The target is a bacterial ribosome hibernation promoting factor: MQITISARHGHLSEGTQEKIREKVEKLRRIFDRLTAIEVTVDLENEDAPSLEIRASAEHAKDFVAANSAANVSTALDLVIPKIEQQLRKHKEKLTGHKQTSHKHIEMPGELGPATE

The starting binder is a nanobody of 123 residues: QVQLQESGGGLVQAGGSLRLSCTTSGRTYGVAFMSWFRQAPGEEREFVGAILWNSGNTDYADSVKGRFTISRDNAKNTFYLQMNSLKTEDTAVYYCAAGRGGRSDVESDYDYWGQGTQVTVSS

Predicted complex (target, then binder):
Amino acid sequence: MQITISARHGHLSEGTQEKIREKVEKLRRIFDRLTAIEVTVDLENEDAPSLEIRASAEHAKDFVAANSAANVSTALDLVIPKIEQQLRKHKEKLTGHKQTSHKHIEMPGELGPATE
Amino acid sequence: QVQLQESGGGLVQAGGSLRLSCTTSGRTYGVAFMSWFRQAPGEEREFVGAILWNSGNTDYADSVKGRFTISRDNAKNTFYLQMNSLKTEDTAVYYCAAGRGGRSDVESDYDYWGQGTQVTVSS
Repeated sequence: MQITISARHGHLSEGTQEKIREKVEKLRRIFDRLTAIEVTVDLENEDAPSLEIRASAEHAKDFVAANSAANVSTALDLVIPKIEQQLRKHKEKLTGHKQTSHKHIEMPGELGPATE
Repeated sequence: QVQLQESGGGLVQAGGSLRLSCTTSGRTYGVAFMSWFRQAPGEEREFVGAILWNSGNTDYADSVKGRFTISRDNAKNTFYLQMNSLKTEDTAVYYCAAGRGGRSDVESDYDYWGQGTQVTVSS
């Protein structure tokens, strides 16, 4: 999994970049098919830095979330849960697709519309 | 809450060009991407293209790639779809949409929608 951290309109210290890397690396625990994570920080407004995460996986469009906060660390803590939620929903959709086929088998007599 | 207003729709001849605008109002805090979708009569709404808010990265449906361009003007809170080399199959109602997170090409991942603007491409 590739992790890229970049800044616009400013610079991120190595310590800040390492903290971002450590937190976003943990996203693999939720969905192990992630291939890349791109973190973009916009420092144009020093009082409200903006942070965006783009997470990429095989055979899927990217998972994206963004937020702003009083500092980069707080913005990161607001965005990570939004990415996690998306990854969990995607896992459920993949599992639910398979379980939908299994549900049809498990409930043979109840799928018919009784109210036609 | 983010409110979206489309403008710039109309009638245009095949091979022509048209630029749609989407003006945003209210809080854009937490918007991750903005997109255009379109819906032709009797069809499902389909993804046209998106721009990721912070990075500026764009993505397009294969059917419009190379012909349509998305851009933004943050000073005007406006997001554009430049449509070139228009075809009759591009005739649809075009919707501007904003999402706080999700997949940029997944309609259900968008939280805010405009009312739509009609684009009609005549031969």

The site lies mainly on the target's strands, where charged residues such as Arg8, Glu52 and Arg54 accompany the nonpolar Val64, Ala65 and Ala66. It extends to the loop around Lys61 and to helix residues Lys82 and Gln86. Numbering is sequential along each chain, not by an antibody scheme. All structures and effects on binding are computed, so they are plausible estimates rather than measurements.

Problem: What does phenylalanine in place of Gly101, in the binder's CDR3 loop, do?

Solution: It is strongly disfavored by the calculation. Glycine just grazes target Val64, Ala65 and Gln86, and with phenylalanine the binder cannot be placed reliably. There is probably no room for a ring, or the loop needs glycine's flexibility. Gly101 stays.

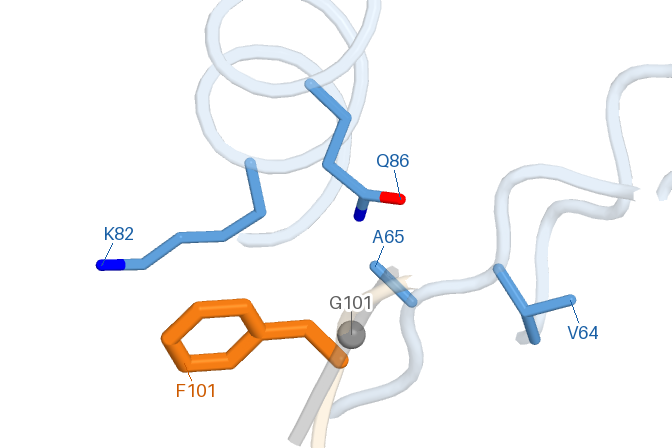
Phenylalanine (orange) in place of Gly101 (gray), with target Val64, Ala65, Lys82 and Gln86 (blue). Throughout, dashed lines are the polar contacts of just the one model drawn; the description keeps to bonds found in a majority of the models.

Problem: How does arginine in place of Trp53, in CDR2, fare?

Solution: The design is predicted to bind better and becomes the best design so far. Tryptophan has a backbone hydrogen bond to target Glu52. Arginine keeps it and adds hydrogen bonds to target Ser50 and Ser68, while binder Asn54 gains contacts with target Thr40 and Ser50. A flexible hydrogen bond donor seems to suit these serines better than a rigid ring.

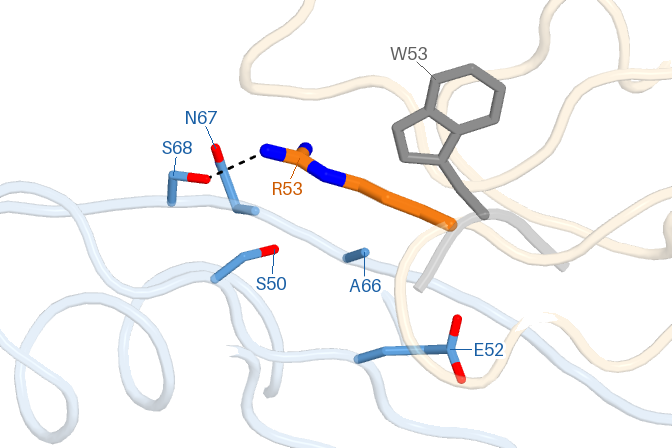
Arginine in place of Trp53, with target Ser50, Glu52 and Ser68.

Problem: What follows from lysine in place of Phe33, in CDR1?

Solution: This is expected to hurt badly, so Phe33 stays. The ring rests against target Val64, whereas lysine finds no lasting partner. The binder shifts, making contacts elsewhere but losing others, including that of its Ala32 with target Ala65. A charged side chain is presumably a poor cover for this nonpolar patch.

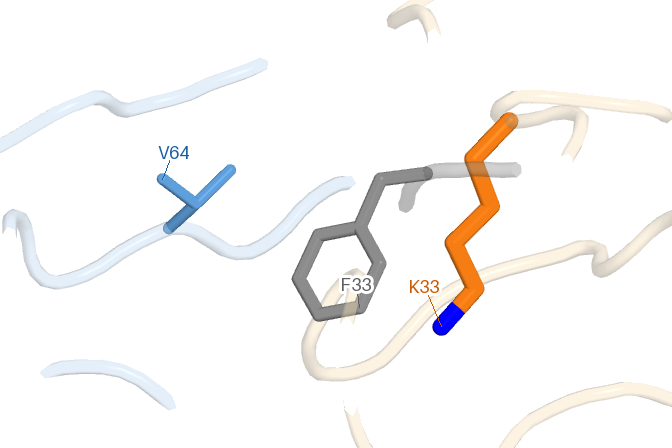
Lysine in place of Phe33, with target Val64.

Problem: What about valine in place of Asn57, in CDR2?

Solution: The calculation favors it, and it is carried forward. Asparagine only skims target Glu38 and Arg54, while valine settles against Arg54, perhaps using the hydrocarbon part of that long side chain. Binder Tyr29 also comes into contact with target Ser68.

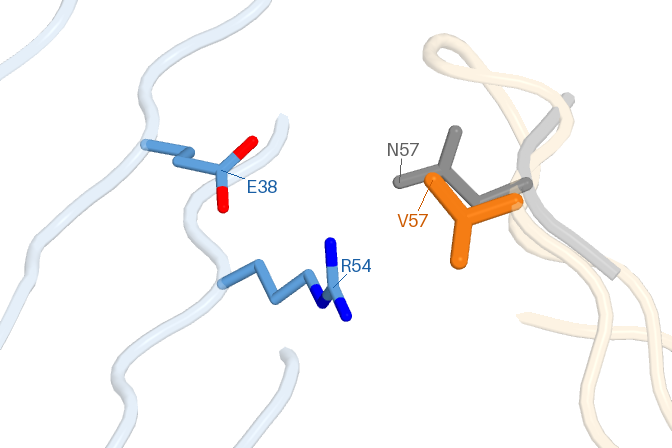
Valine in place of Asn57, with target Glu38 and Arg54.

Problem: How does the design respond to asparagine in place of Leu52, in CDR2?

Solution: It is predicted to bind far worse, and Leu52 is retained. Leucine lies against target Glu52, Arg54 and Val64, while asparagine leaves the arrangement of the complex uncertain. The polar amide probably cannot replace a hydrophobic side chain spanning these residues.

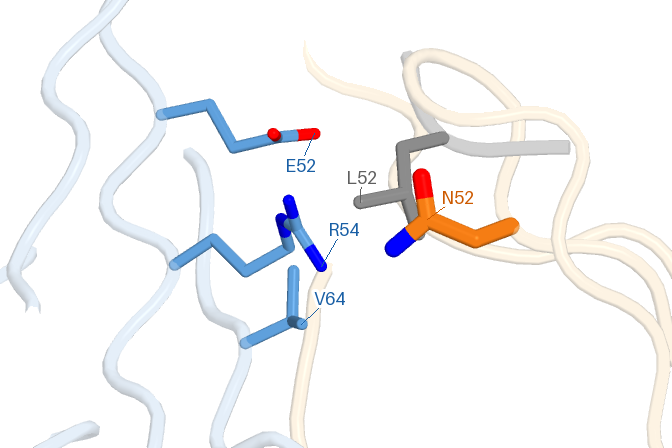
Asparagine in place of Leu52, with target Glu52, Arg54 and Val64.

Problem: What is the effect of serine in place of Gly30, in CDR1?

Solution: Serine is expected to help, and it joins the best design so far. Both residues make only glancing contact with target Ala66, Asn67 and Lys82, and binder Tyr29 loses its packing against target Ser68. The contacts do not explain the gain, though serine may make the loop less floppy.

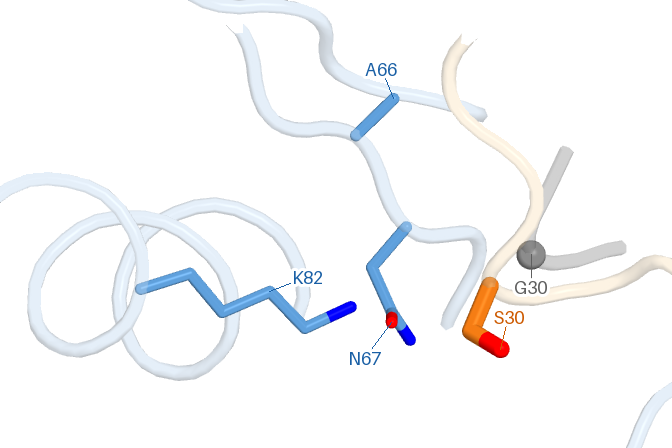
Serine in place of Gly30, with target Ala66, Asn67 and Lys82.

Problem: How does methionine in place of Thr28, in CDR1, compare?

Solution: The design is predicted to bind worse, so Thr28 stays. Neither residue touches the target consistently, yet binder Arg53 loses its hydrogen bonds to target Ser50 and Glu52. The effect appears indirect, and its route is unclear.

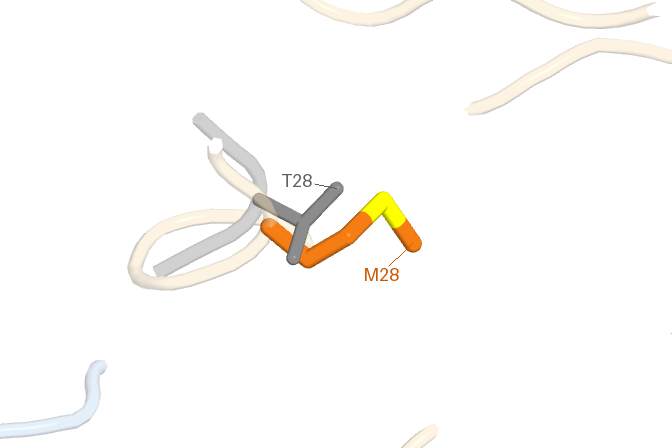
Methionine in place of Thr28, with no target residue near enough to show.

Problem: What happens with serine in place of Arg103, in CDR3?

Solution: The calculation strongly disfavors it, and it is dropped. Arginine lies along target Lys61 and Phe63, whereas serine hydrogen bonds to target Gln86. The binder moves, its Phe33 slips from target Val64 to Ala66, and its Tyr29 loses a backbone hydrogen bond with target Ser68. Serine may be too short to hold the original position.

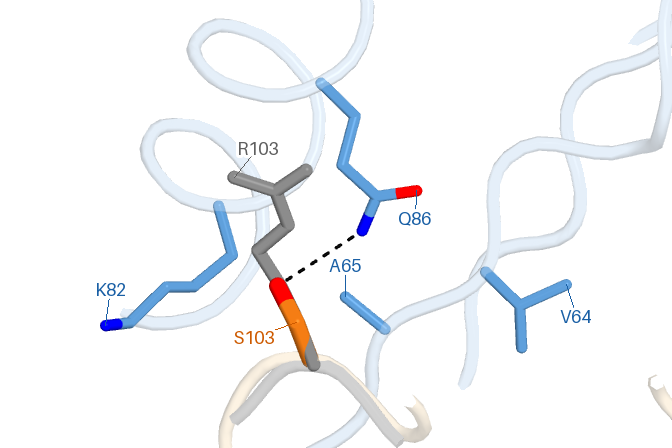
Serine in place of Arg103, with the earlier binder overlaid on the new pose and target Val64, Ala65, Lys82 and Gln86 shown.

Problem: What does phenylalanine in place of Thr28, in CDR1, do?

Solution: Predicted binding is about the same, and threonine is kept. Like threonine, the ring forms no persistent contact with the target. Since this large residue is tolerated, bulk alone is unlikely to explain the methionine result.

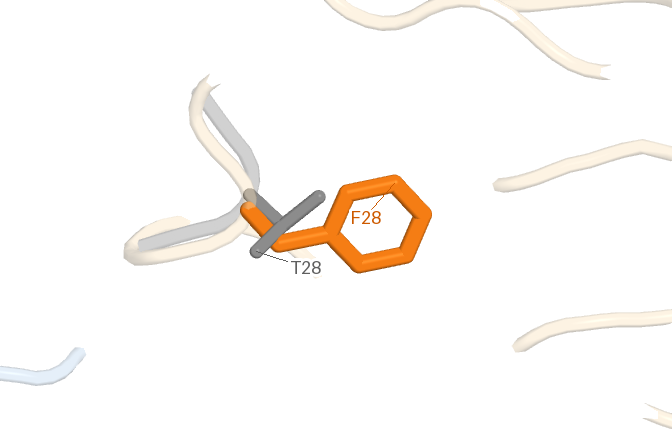
Phenylalanine in place of Thr28, with no target residue near enough to show.

Problem: How does glutamine in place of Arg103, in CDR3, fare?

Solution: It is favored by the calculation and carried forward. Glutamine preserves the packing against target Lys61 and Phe63 and hydrogen bonds to the backbone of Lys61. It seems to have the reach that serine lacks, and removing a positive charge beside a lysine may also help.

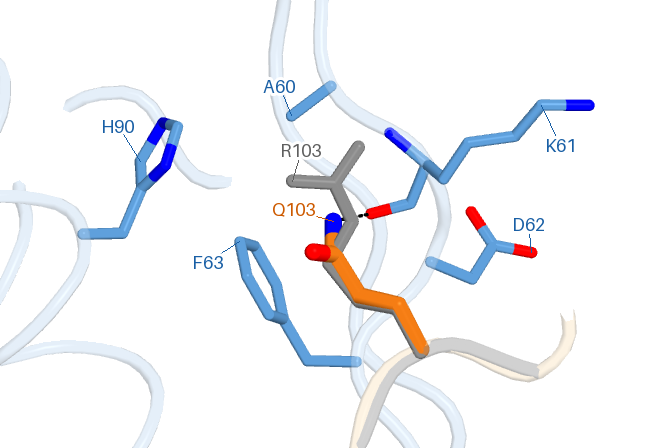
Glutamine in place of Arg103, with target Lys61, Asp62 and Phe63.

Problem: What comes of valine in place of Ala32, in CDR1?

Solution: Much worse binding is predicted, so Ala32 stays. Alanine sits against target Ala65 and Ala66, and valine reaches Val64 as well. However, binder Tyr29 loses its backbone hydrogen bond with target Ser68, and binder Arg53 its bonds to target Ser50 and Glu52. The extra bulk may wedge a close fit apart.

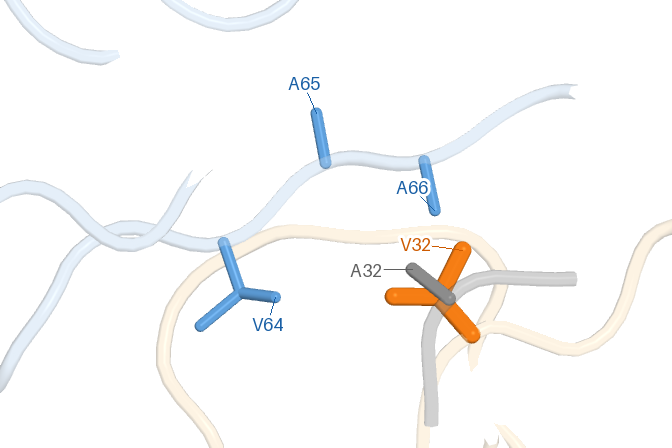
Valine in place of Ala32, with target Val64, Ala65 and Ala66.

Problem: What about glycine in place of Val57, in CDR2?

Solution: This substitution is expected to hurt, and valine remains. Glycine gives up the contact with target Arg54 and finds no replacement. Together with the asparagine comparison, this suggests that packing against Arg54 is what makes valine useful.

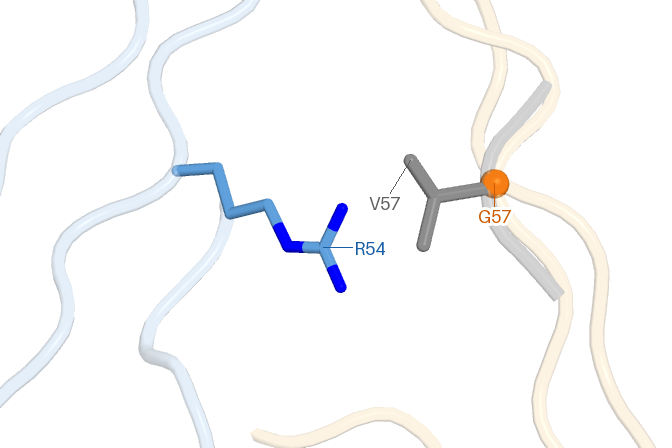
Glycine in place of Val57, with target Arg54.

Problem: How does tyrosine in place of Asn54, in CDR2, compare?

Solution: The calculation has no clear preference, so the best design so far is unchanged. Tyrosine keeps the backbone hydrogen bonds to target Arg8 and Glu52 and adds packing against target Asp42 and Ala66. It gives up asparagine's bonds to the backbone of target Thr40 and Ser50, and binder Tyr29, Ala32 and Arg53 also lose contacts. The gains and losses may cancel.

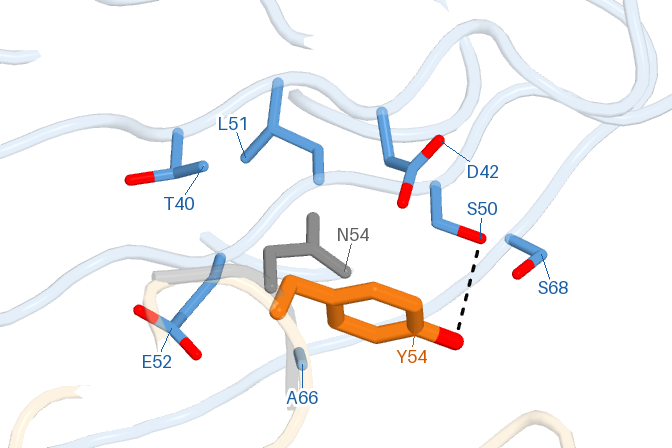
Tyrosine in place of Asn54, with target Thr40, Asp42, Ser50, Glu52 and Ala66.

Problem: What is the effect of tyrosine in place of Asp59, in CDR2?

Solution: It is expected to make little difference, and Asp59 stays. Aspartate forms a salt bridge with target Lys61, while tyrosine leans on target Asp62 and hydrogen bonds to it. The two ways of holding this loop appear roughly equivalent.

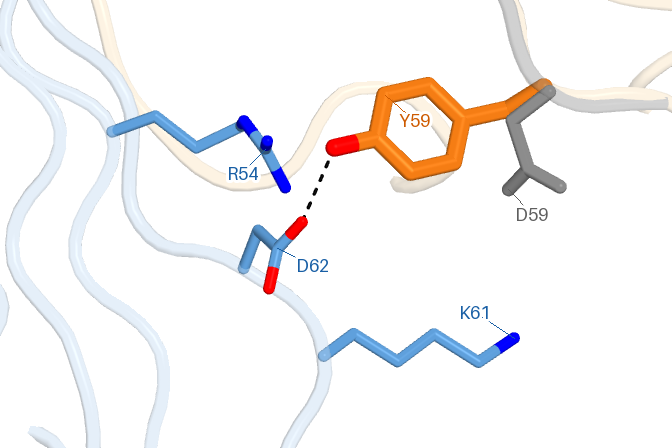
Tyrosine in place of Asp59, with target Arg54, Lys61 and Asp62.

Problem: What happens with tyrosine in place of Gln103, in CDR3?

Solution: The design is predicted to bind far worse, and glutamine is kept. Where glutamine fits against target Lys61 and Phe63, tyrosine yields no trustworthy placement of the binder. With serine also disfavored, the position seems to need a side chain that is long, slim and flexible.

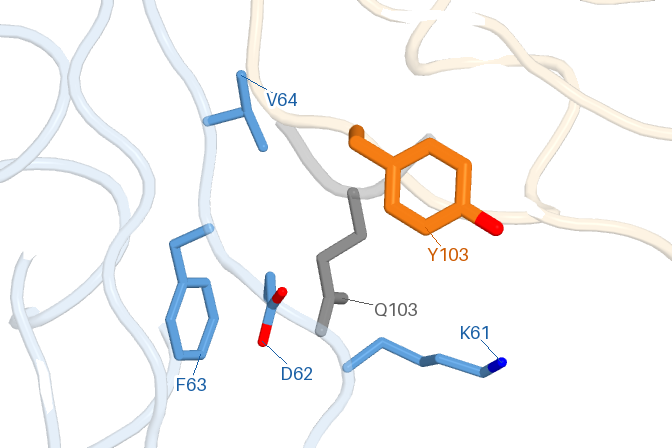
Tyrosine in place of Gln103, overlaid on the earlier design's pose, with target Lys61, Asp62, Phe63 and Val64.

Problem: What does asparagine in place of Ser55, in CDR2, do?

Solution: It is heavily disfavored by the calculation, so Ser55 stays. Serine nestles against target Thr40 and hydrogen bonds to target Glu52 through both backbone and side chain. Asparagine keeps only a side-chain bond to Glu52. The binder shifts, and its Asn54 loses bonds to the backbone of target Thr40 and Ser50. The larger amide probably does not fit this spot.

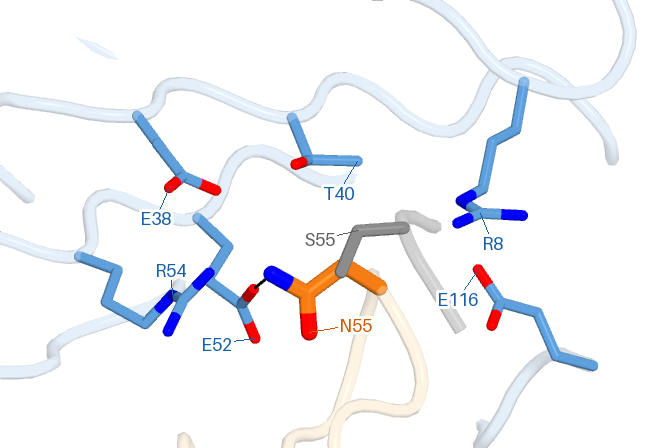
Asparagine in place of Ser55, with target Arg8, Thr40, Glu52 and Arg54.

Problem: How does valine in place of Asn54, in CDR2, fare?

Solution: Better binding is predicted, and valine is adopted. It keeps the backbone hydrogen bond to target Arg8 and the packing against target Thr40, Ser50 and Glu52. Asparagine's other hydrogen bonds disappear, as do some contacts of binder Ala32, Leu52 and Arg53, so the contacts alone do not explain the gain. A compact nonpolar group may be easier to bury here than an amide or a bulky tyrosine.

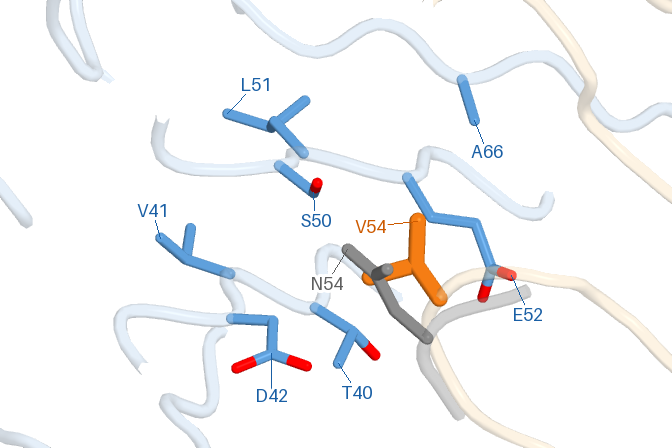
Valine in place of Asn54, with target Thr40, Ser50 and Glu52.

The best design overall carries Ser30, Arg53, Val54, Val57 and Gln103. It is predicted to bind far better than the start, with a confidently modelled interface.

Its sequence is: QVQLQESGGGLVQAGGSLRLSCTTSGRTYSVAFMSWFRQAPGEEREFVGAILRVSGVTDYADSVKGRFTISRDNAKNTFYLQMNSLKTEDTAVYYCAAGRGGQSDVESDYDYWGQGTQVTVSS

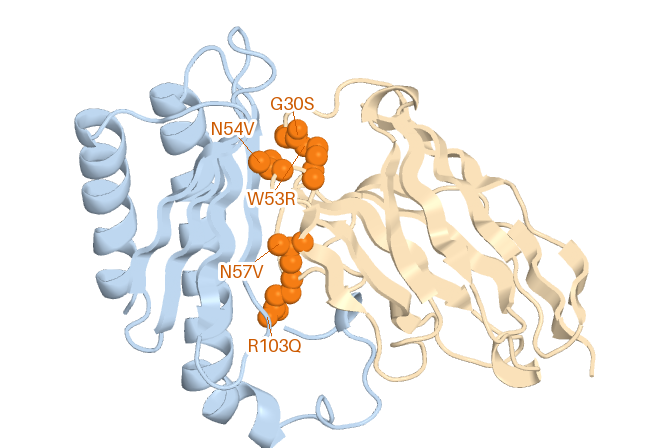
The final complex, with the target pale blue, the binder pale orange and the side chains that differ from the start as orange spheres.

Against this target, the predictions favor a CDR2 that combines close packing with well-placed hydrogen bonds. That means hydrophobic Leu52 across target Glu52 and Val64, the donor Arg53 reaching target Ser68, compact Val54 and small Ser55 against target Thr40 and Glu52, and Val57 on target Arg54. In CDR1 they favor small Ala32 and aromatic Phe33 over the target's nonpolar strand, and serine at position 30 for less clear reasons. In CDR3 they favor Gly101, next to the backbone bonds from binder Gly102 to target Val64 and Gln86, and a long, flexible, neutral Gln103 beside target Lys61 and Phe63.

Binder position 59 accepts either aspartate or tyrosine, and neither substitution at 28 brings a predicted gain. The calculation argues against added bulk at binder positions 32, 55 and 101, a charged or polar replacement at 33 or 52, loss of the side chain at 57, and a very short or aromatic residue at 103.